The surface covered by this antibody Fv is a patch of helices and loops on a Halorubrum protein that contains a halobacterial output domain. Nonpolar side chains lie there among acidic ones.

Target sequence: MTDVDRVAVESSAERGREHRDTYDWTATSPSAGVVETVATATGRDPLALPQLYDSVETDALDSLVRASGCGLSVTFGFAGCEVTAESDGTVSVRPLGADDDAEP

Starting antibody: VH: EVQLQQSGPGLVKPSQTLSLTCAISGDSITRSFGFQNWIRQSPSRGLEWLGRTNKYSPENNDYAVSVKSRITINPDTSKNQFSLQLNSVTPEDTAVYYCARSKWSYAYKLLVIYFDVWGQGTMVTVSS VL: QAVVTQPASVSGSPGQSITISCTGTSSDVGRVLVFSWYQQHPGKAPKLIIYEDSKRASGISYRFSGSKSGNTASLTISGLQAEDEANYYCSSASGSGSFGGGTKVTVL

Modelled complex:
């Protein structure tokens, strides 16, 4: 057994303000997981967030992340955050506002 | 299986506070993928959404304009419950009150909400 | 801000199909409405039957189907049975929750 705890060392605490949640893509759409994770990370009501479709093609996001291929990762900007959705169920969120020079 | 069980008195005098509680089983209020809502039903107004919790920003619960000045919905995470308080009630607040869980997802590039689990309902009569 | 309107009643004979319409309006130009449908028997809580315009909730008979054209949703009950006699509510779930006035279905 490889060191699973070492892989998990990429927790939010080590990456500063990164917030991470895990979803079952057979039960939850990737678009819904992204919105939920960003809402949690920013303390904002999901219904008060910007429309996700202004940041990414939501049908394409859902199809790509749900594809049976391993190792797929999609990264994009949404709601002032850098968001990464992965085929393994992981959504990672990092606020862009902490980097003053970050391009919107 | 997620279930919602309501409790609270069914008779309230005018000008007093209506207070109801909804207990959740089979899901966690802090880990729920969705919202906890109160909805009421009367012959004159039909089904009327009153408000929902906001676990993401508790000071910013969303309330219906018609009751916004009088309503409070509070989660109690330690008991996995949430409550309704409606102040200064009048006979027009007579209704069957339901707690309900809503789920949300994306459809047609839009966030959508539907009420998938309902409590059993509590008939509340506001009368002298 | 959506307002949804449905007929007060619809009736049909056993074995036939009926359709309940639900028309939504929104002050936001070009806003797409997405509908859900609820069945309520007397003395009971509403029960979700259709969400996302056309998806059946778990355990709901295939006799129930939902569709949408523009901002008008339709609930169709085929093979009408006595147990289908109930009130049916549509909701446009774009935030604040908005329920129609309900449609009483009578099985003749």
């Amino acid at each position: 057994m490889t060191d699973v705890d070492r892989v998990a060392v990429e927790s939010s605490a080590e990456r500063g303000r990164e917030h991470r949640d895990t979803y079952d893509w057979t039960a939850t759409s990737p678009s819904a997981g992204v919105v939920e994770t960003v809402a949690t990370a920013t303390g904002r009501d999901p219904l008060a967030l910007p429309q996700l479709y202004d940041s990414v093609e939501t049908d394409a996001l859902d199809s790509l992340v749900r594809a049976s291929g391993c190792g797929l990762s999609v990264t994009f900007g949404f709601a002032g955050c850098e968001v990464t959705a992965e085929s393994d169920g992981t959504v990672s969120v990092r606020p862009l506002g902490a980097d003053d020079d970050a391009e919107p | 299986e997620v279930q919602l069980q309501q409790s609270g008195p069914g008779l309230v005098k005018p000008s007093q506070t209506l207070s109801l509680t909804c207990a959740i089983s089979g899901d966690s209020i802090t880990r729920s993928f969705g919202f906890q809502n109160w909805i009421r039903q009367s012959p004159s107004r039909g089904l009327e959404w009153l408000g929902r919790t906001n676990k993401y920003s508790p000071e910013n619960n969303d309330y219906a304009v018609s009751v916004k000045s009088r309503i409070t919905i509070n989660p109690d995470t330690s008991k996995n419950q949430f409550s309704l308080q409606l102040n200064s009630v009048t006979p027009e607040d007579t209704a069957v009150y339901y707690c309900a869980r809503s789920k949300w997802s994306y459809a047609y590039k839009l966030l959508v909400i539907y009420f998938d689990v309902w409590g059993q309902g509590t008939m509340v009569t506001v009368s002298s | 801000q959506a307002v949804v309107t449905q007929p007060a009643s619809v009736s049909g004979s056993p074995g036939q199909s009926i359709t309940i319409s639900c028309t939504g309006t929104s002050s936001d130009v070009g806003r797409v409405l997405v509908f859900s449908w609820y069945q309520q028997h007397p003395g009971k809580a509403p029960k979700l039957i259709i969400y996302e315009d056309s998806k059946r909730a778990s355990g709901i008979s295939y006799r129930f189907s939902g569709s949408k054209s523009g901002n008008t949703a339709s609930l169709t009950i085929s093979g009408l049975q006595a147990e289908d006699e109930a009130n049916y509510y549509c909701s446009s779930a774009s935030g604040s929750g908005s329920f129609g006035g309900g449609t009483k279905v009578t099985v003749l």

Every structure and binding effect described here is computed rather than measured. Numbering is sequential along each chain; antibody residues are marked heavy or light, and unmarked residues belong to the target.

At the start, heavy Phe33 in CDR-H1 rests against Tyr23, Thr28, Ala32 and Glu36. From CDR-H2, heavy Lys55 and heavy Tyr56 converge on helical Glu36. In CDR-H3, heavy Trp104 covers Ala32, Val35, Glu36 and Pro46. This design is the first baseline, and a variant replaces the baseline only when predicted to bind better.

## Variant 1: heavy 56 and 109

With heavy p.Tyr56Phe and heavy p.Lys109Arg, predicted affinity sinks far below the baseline. The first replacement removes a hydroxyl from the side chain that hydrogen-bonds to Glu36. The second keeps the charge but reshapes a CDR-H3 residue that lies against Tyr53 and pairs with Glu57. No reliable bound structure emerges, so the new contacts are unknown.

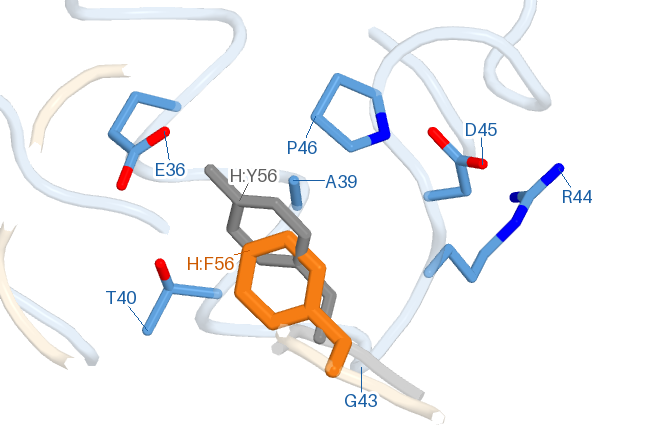
Heavy p.Tyr56Phe, old side chain in gray and new in orange, with target residues including Glu36, Ala39 and Pro46 in blue. Here and below, any dashes link polar atoms that lie close in one sampled model; some don't hold up in repeat predictions, and the text doesn't count them.

## Variant 2: heavy 35

The predicted effect of heavy p.Phe35Tyr on affinity is beneficial. The original CDR-H1 ring touches Pro46, whereas tyrosine lies against Asp45 and Leu47 and hydrogen-bonds to Asp45. Heavy Ser32 also gains a hydrogen bond to Glu36. A ring tipped with a donor appears to suit a loop that mixes acidic and nonpolar groups. This variant becomes the baseline.

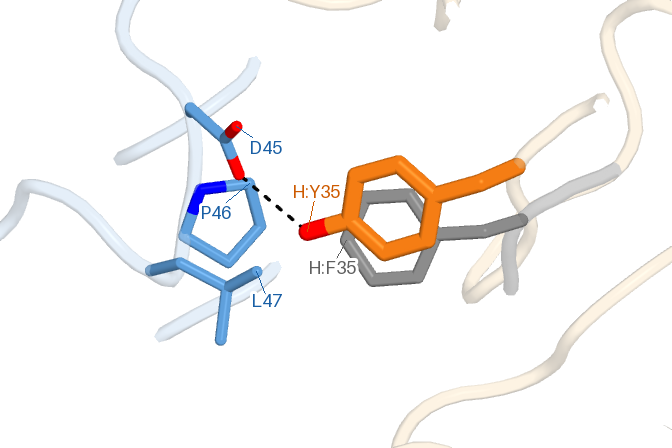
Heavy p.Phe35Tyr beside target Asp45, Pro46 and Leu47.

## Variant 3: heavy 33, 52 and 106

For heavy p.Phe33Ser, p.Arg52Lys and p.Tyr106His, the affinity prediction points sharply down. Serine gives up the ring's seat around Tyr23 and Ala32 and only grazes Val4. In CDR-H3, histidine touches Thr58 instead of Ser31, Ala32 and Val35. The CDR-H2 lysine forms a salt bridge with Asp45, which arginine only brushes, but lost aromatic packing plausibly outweighs it.

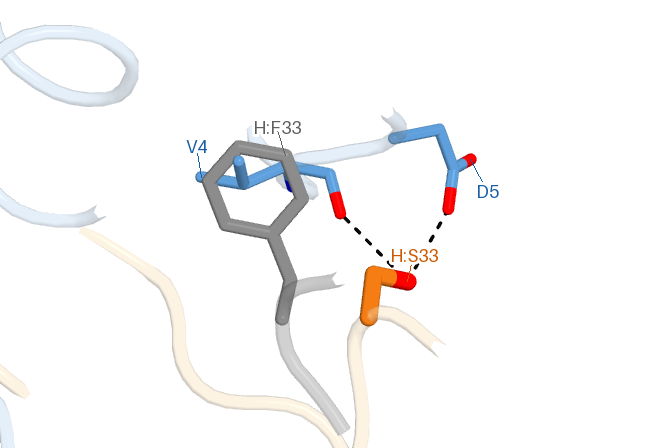
Heavy p.Phe33Ser near target Val4 and Asp5, with the old binder laid onto the new pose.

## Variant 4: heavy 33, 35 and 106

Combining heavy p.Phe33Ile, p.Tyr35Phe and p.Tyr106Gly drops modelled affinity far below the baseline. The replacements remove two rings that flank Ala32, along with the hydroxyl that reaches Asp45. The complex cannot be modelled with confidence, and their separate costs remain unresolved.

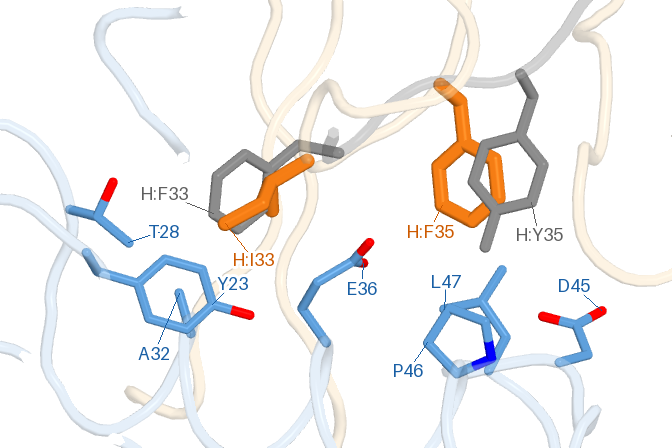
Heavy p.Phe33Ile and p.Tyr35Phe with target residues including Tyr23, Ala32, Glu36 and Asp45.

## Variant 5: heavy 33 and 113

The expected effect of heavy p.Phe33Leu with heavy p.Ile113Val is detrimental. Leucine touches Val4 and Glu36 but misses Tyr23, Thr28 and Ala32, while the shortened CDR-H3 residue still reaches Leu47. Heavy Ser32 lets go of Glu36, although heavy Arg52 gains a salt bridge to Asp45. The contacts suggest that a branched chain is a poor substitute for the flat ring at heavy 33.

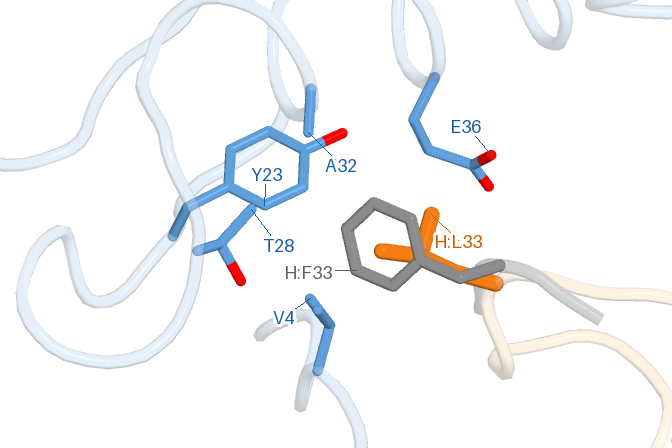
Heavy p.Phe33Leu with target Val4, Tyr23, Thr28, Ala32 and Glu36.

## Variant 6: heavy 35

Heavy p.Tyr35Leu sends computed affinity steeply down. Leucine makes no lasting target contact, so the bond to Asp45 and the packing against Asp45 and Leu47 disappear. Heavy Ser32 again loses Glu36. Hydrophobicity alone seems insufficient here, since leucine has neither tyrosine's reach nor its donor.

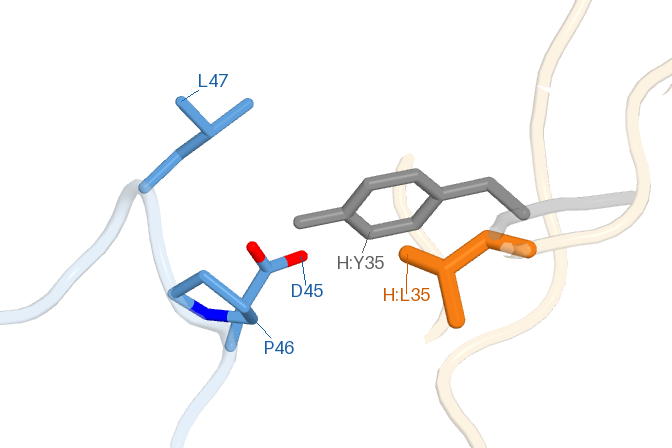
Heavy p.Tyr35Leu with target Asp45, Pro46 and Leu47.

## Variant 7: heavy 52, 54 and 106

With heavy p.Arg52Leu, p.Asn54Ser and p.Tyr106Arg, affinity is predicted to fall well below the baseline. The two CDR-H2 positions have only glancing contacts to begin with; leucine loses them, and serine still brushes Asp45. Arginine finds no stable partner where tyrosine covers Ser31, Ala32 and Val35. This may be the main cost, as even an acidic target has uncharged patches that offer a cation little.

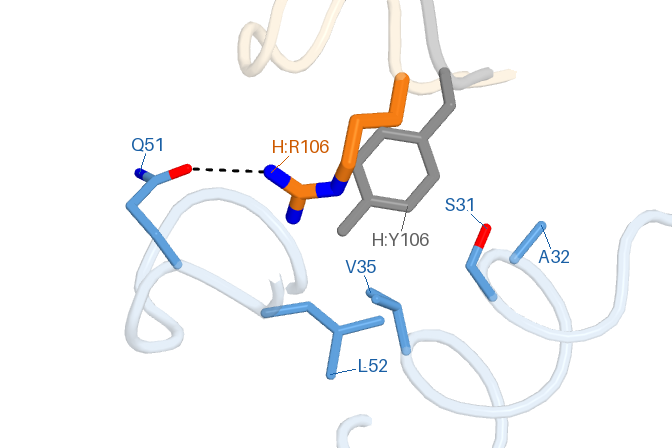
Heavy p.Tyr106Arg with target Ser31, Ala32, Val35, Gln51 and Leu52.

## Variant 8: heavy 56

On its own, heavy p.Tyr56Phe has a strongly detrimental predicted effect. The ring still meets Ala39 and Pro46 but no longer bonds to or touches Glu36, and heavy Phe33 loses Tyr23. Because only a hydroxyl is removed, its bond to the carboxylate looks like an anchor of the interface. This replacement could by itself account for variant 1.

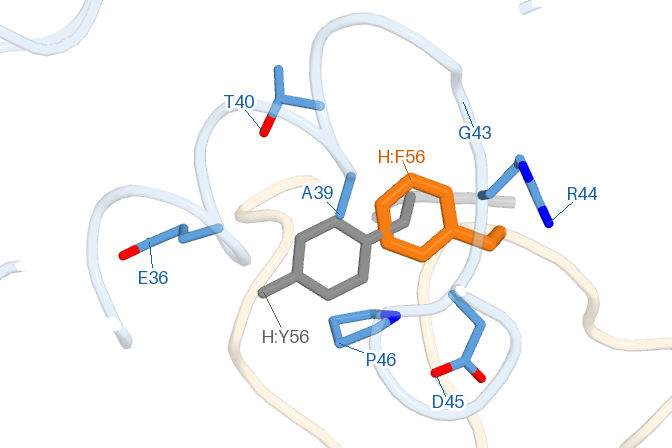
Heavy p.Tyr56Phe with target residues including Glu36, Ala39 and Pro46.

## Variant 9: heavy 56

For heavy p.Tyr56His, the affinity prediction points down. Histidine hydrogen-bonds to Glu36 and Thr40 and keeps Ala39 and Pro46, but no longer packs against Glu36; heavy Leu111 also loses Pro46. The penalty is milder than with phenylalanine, suggesting that a smaller ring with a donor does part of tyrosine's job.

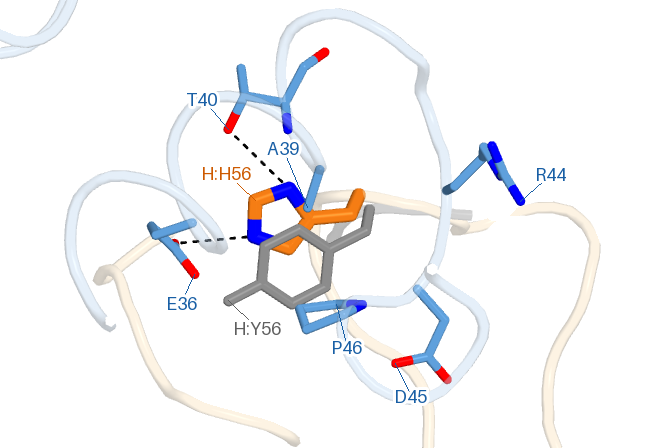
Heavy p.Tyr56His with target residues including Glu36, Thr40 and Pro46.

## Variant 10: heavy 57

With heavy p.Ser57Gln, expected affinity stays level with the baseline. Serine in this CDR-H2 position skims Gly43 and Asp45, while glutamine bonds to the Gly43 backbone and leans on Arg44. The cost of ordering and desolvating a flexible amide may cancel the added contacts. The replacement is not kept.

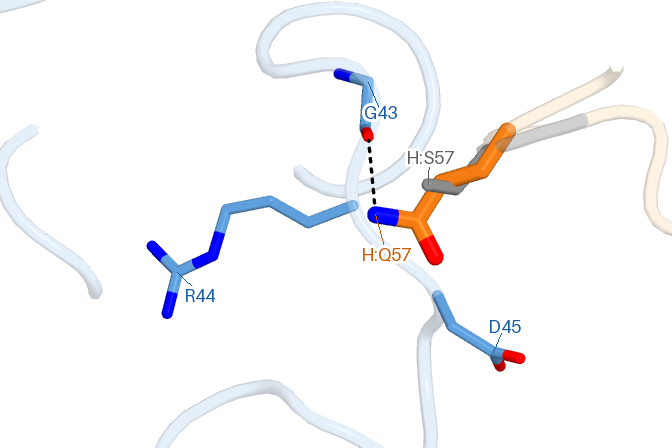
Heavy p.Ser57Gln beside target Gly43, Arg44 and Asp45.

## Variant 11: heavy 32 and 113, light 53

The computed effect of heavy p.Ser32Lys, heavy p.Ile113Leu and light p.Asp53Asn is beneficial. In CDR-H1, lysine trades serine's hydrogen bond to Glu36 for a salt bridge with Asp21 and a bond to the Thr22 backbone, while lying along Tyr23 and Glu36. The backbone of heavy Phe33 now bonds to Glu36.

Heavy Leu113 keeps the contact with Leu47. Light 53, in CDR-L2, has no steady partner before or after, though shedding a negative charge may help near an acidic target. The credit cannot be divided, and all three replacements enter the baseline.

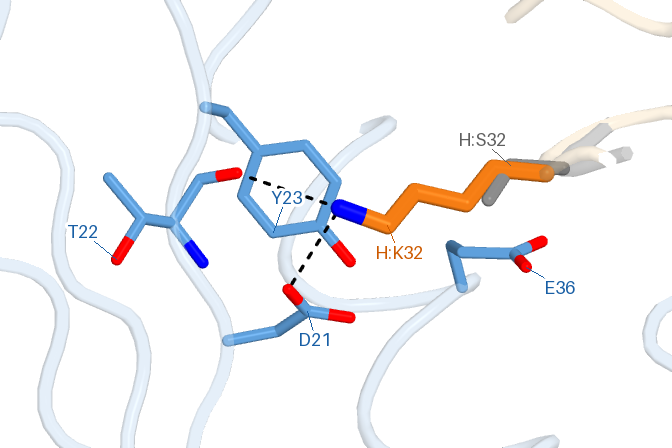
Heavy p.Ser32Lys with target Asp21, Thr22, Tyr23 and Glu36.

## Variant 12: heavy 55

Heavy p.Lys55Ser turns predicted affinity sharply down. The salt bridge to Glu36 vanishes, and the short serine finds no substitute. Heavy Lys32 also loses Asp21, Thr22 and Tyr23, although nearby rings gain some packing. The charge pair may therefore help to position the neighbouring loop as well.

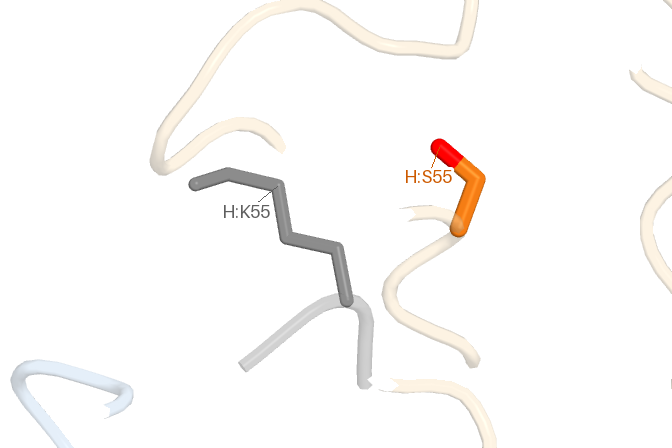
Heavy p.Lys55Ser, with the old binder laid onto the new pose and no target residue near enough to draw.

## Variant 13: heavy 113

After heavy p.Leu113Ile, modelled affinity remains about level with the baseline. Both isomers rest on Leu47, so the position of the branch seems to matter little, and the gain in variant 11 probably comes from its other replacements. The baseline keeps leucine.

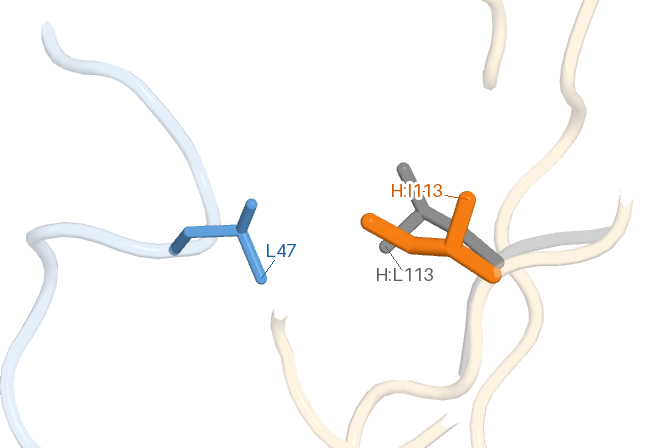
Heavy p.Leu113Ile beside target Leu47.

## Variant 14: heavy 105 and 110

Heavy p.Ser105Thr with heavy p.Leu110Gln is predicted to benefit affinity. Neither CDR-H3 position holds a steady target contact before or after, so direct contacts do not explain the gain. Elsewhere, heavy Tyr35 regains Leu47 and heavy Tyr106 regains Val35, perhaps through a shift in loop shape. Both replacements are carried forward.

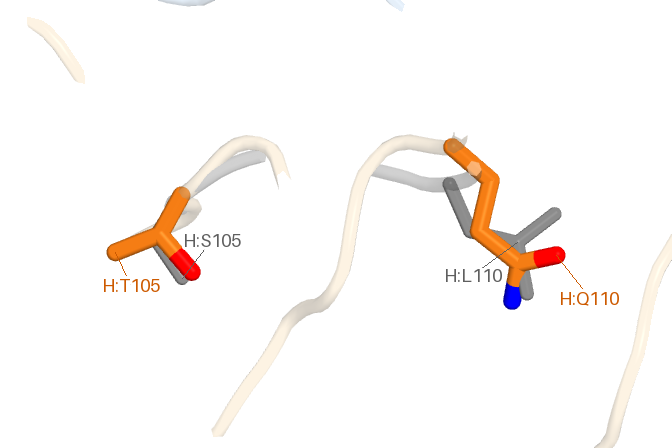
Heavy p.Ser105Thr and p.Leu110Gln, with no target residue near enough to draw.

## Variant 15: heavy 32, light 94

For heavy p.Lys32Asn with light p.Ser94Leu, the affinity prediction is flat. Asparagine still touches Glu36 but loses Tyr23 and the Asp21 salt bridge, and the CDR-L3 position loses a faint contact with Leu47. Heavy Tyr106 gains a bond to the Tyr53 backbone. Either the bridge is worth little or other changes offset its loss. The baseline stands.

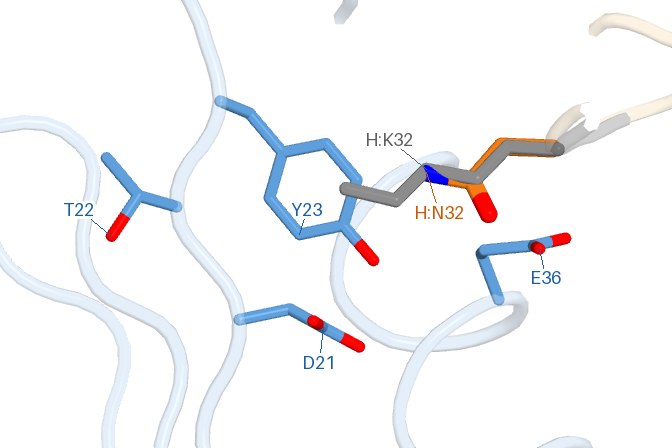
Heavy p.Lys32Asn with target Asp21, Thr22, Tyr23 and Glu36.

## Variant 16: heavy 35 and 54

With heavy p.Tyr35Ser and heavy p.Asn54Asp, predicted affinity sinks below the baseline. Serine cannot reach Asp45 or Leu47 as tyrosine does. Where asparagine only brushes Asp45, aspartate presses a like charge against it. Heavy Tyr56 also shifts its packing from Glu36 and Pro46 toward Thr40 and Gly43. Lost contacts and repulsion may both contribute.

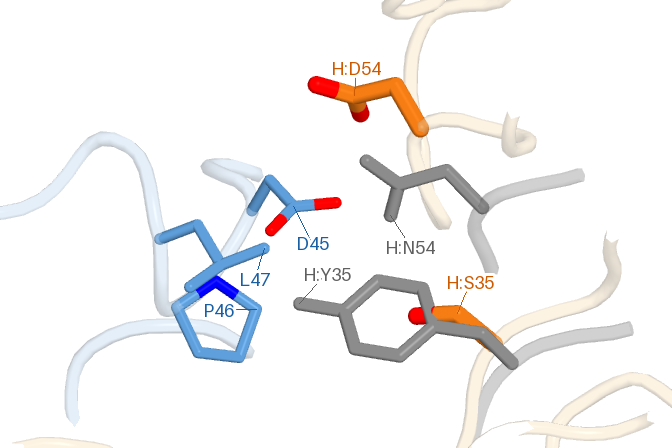
Heavy p.Tyr35Ser and p.Asn54Asp with target Asp45, Pro46 and Leu47.

## What the target wants

The best design is variant 14, with a confidently modelled interface and predicted binding far better than at the start. It carries heavy p.Ser32Lys, p.Phe35Tyr, p.Ser105Thr, p.Leu110Gln and p.Ile113Leu, plus light p.Asp53Asn.

Final antibody: VH: EVQLQQSGPGLVKPSQTLSLTCAISGDSITRKFGYQNWIRQSPSRGLEWLGRTNKYSPENNDYAVSVKSRITINPDTSKNQFSLQLNSVTPEDTAVYYCARSKWTYAYKQLVLYFDVWGQGTMVTVSS VL: QAVVTQPASVSGSPGQSITISCTGTSSDVGRVLVFSWYQQHPGKAPKLIIYENSKRASGISYRFSGSKSGNTASLTISGLQAEDEANYYCSSASGSGSFGGGTKVTVL

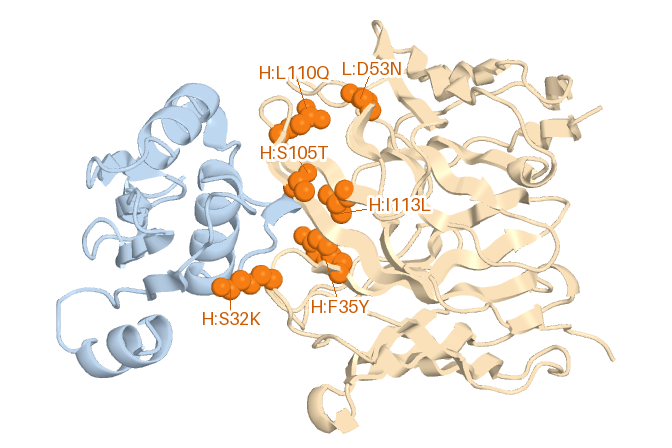
The final complex, target in pale blue and binder in pale orange, with side chains that differ from the start as orange spheres.

The predictions favor a heavy chain that meets the target's carboxylates with well-placed donors and charge. The clearest preferences, each shown by single replacements, are heavy Lys55 and heavy Tyr56 at Glu36, and heavy Tyr35 at Asp45. Combined replacements also support large rings at heavy 33 and 106, around Ala32. Heavy Trp104 and heavy Leu111 cover Val35 and Pro46, though alternatives are untested.

The edges appear more tolerant: heavy 113 accepts leucine or isoleucine, heavy 57 accepts serine or glutamine, and the salt bridge from heavy 32 may be dispensable. The predictions argue against shrinking the central rings, stripping the hydroxyl from heavy 35 or 56, removing the charge at heavy 55 and, less certainly, adding an acid beside Asp45.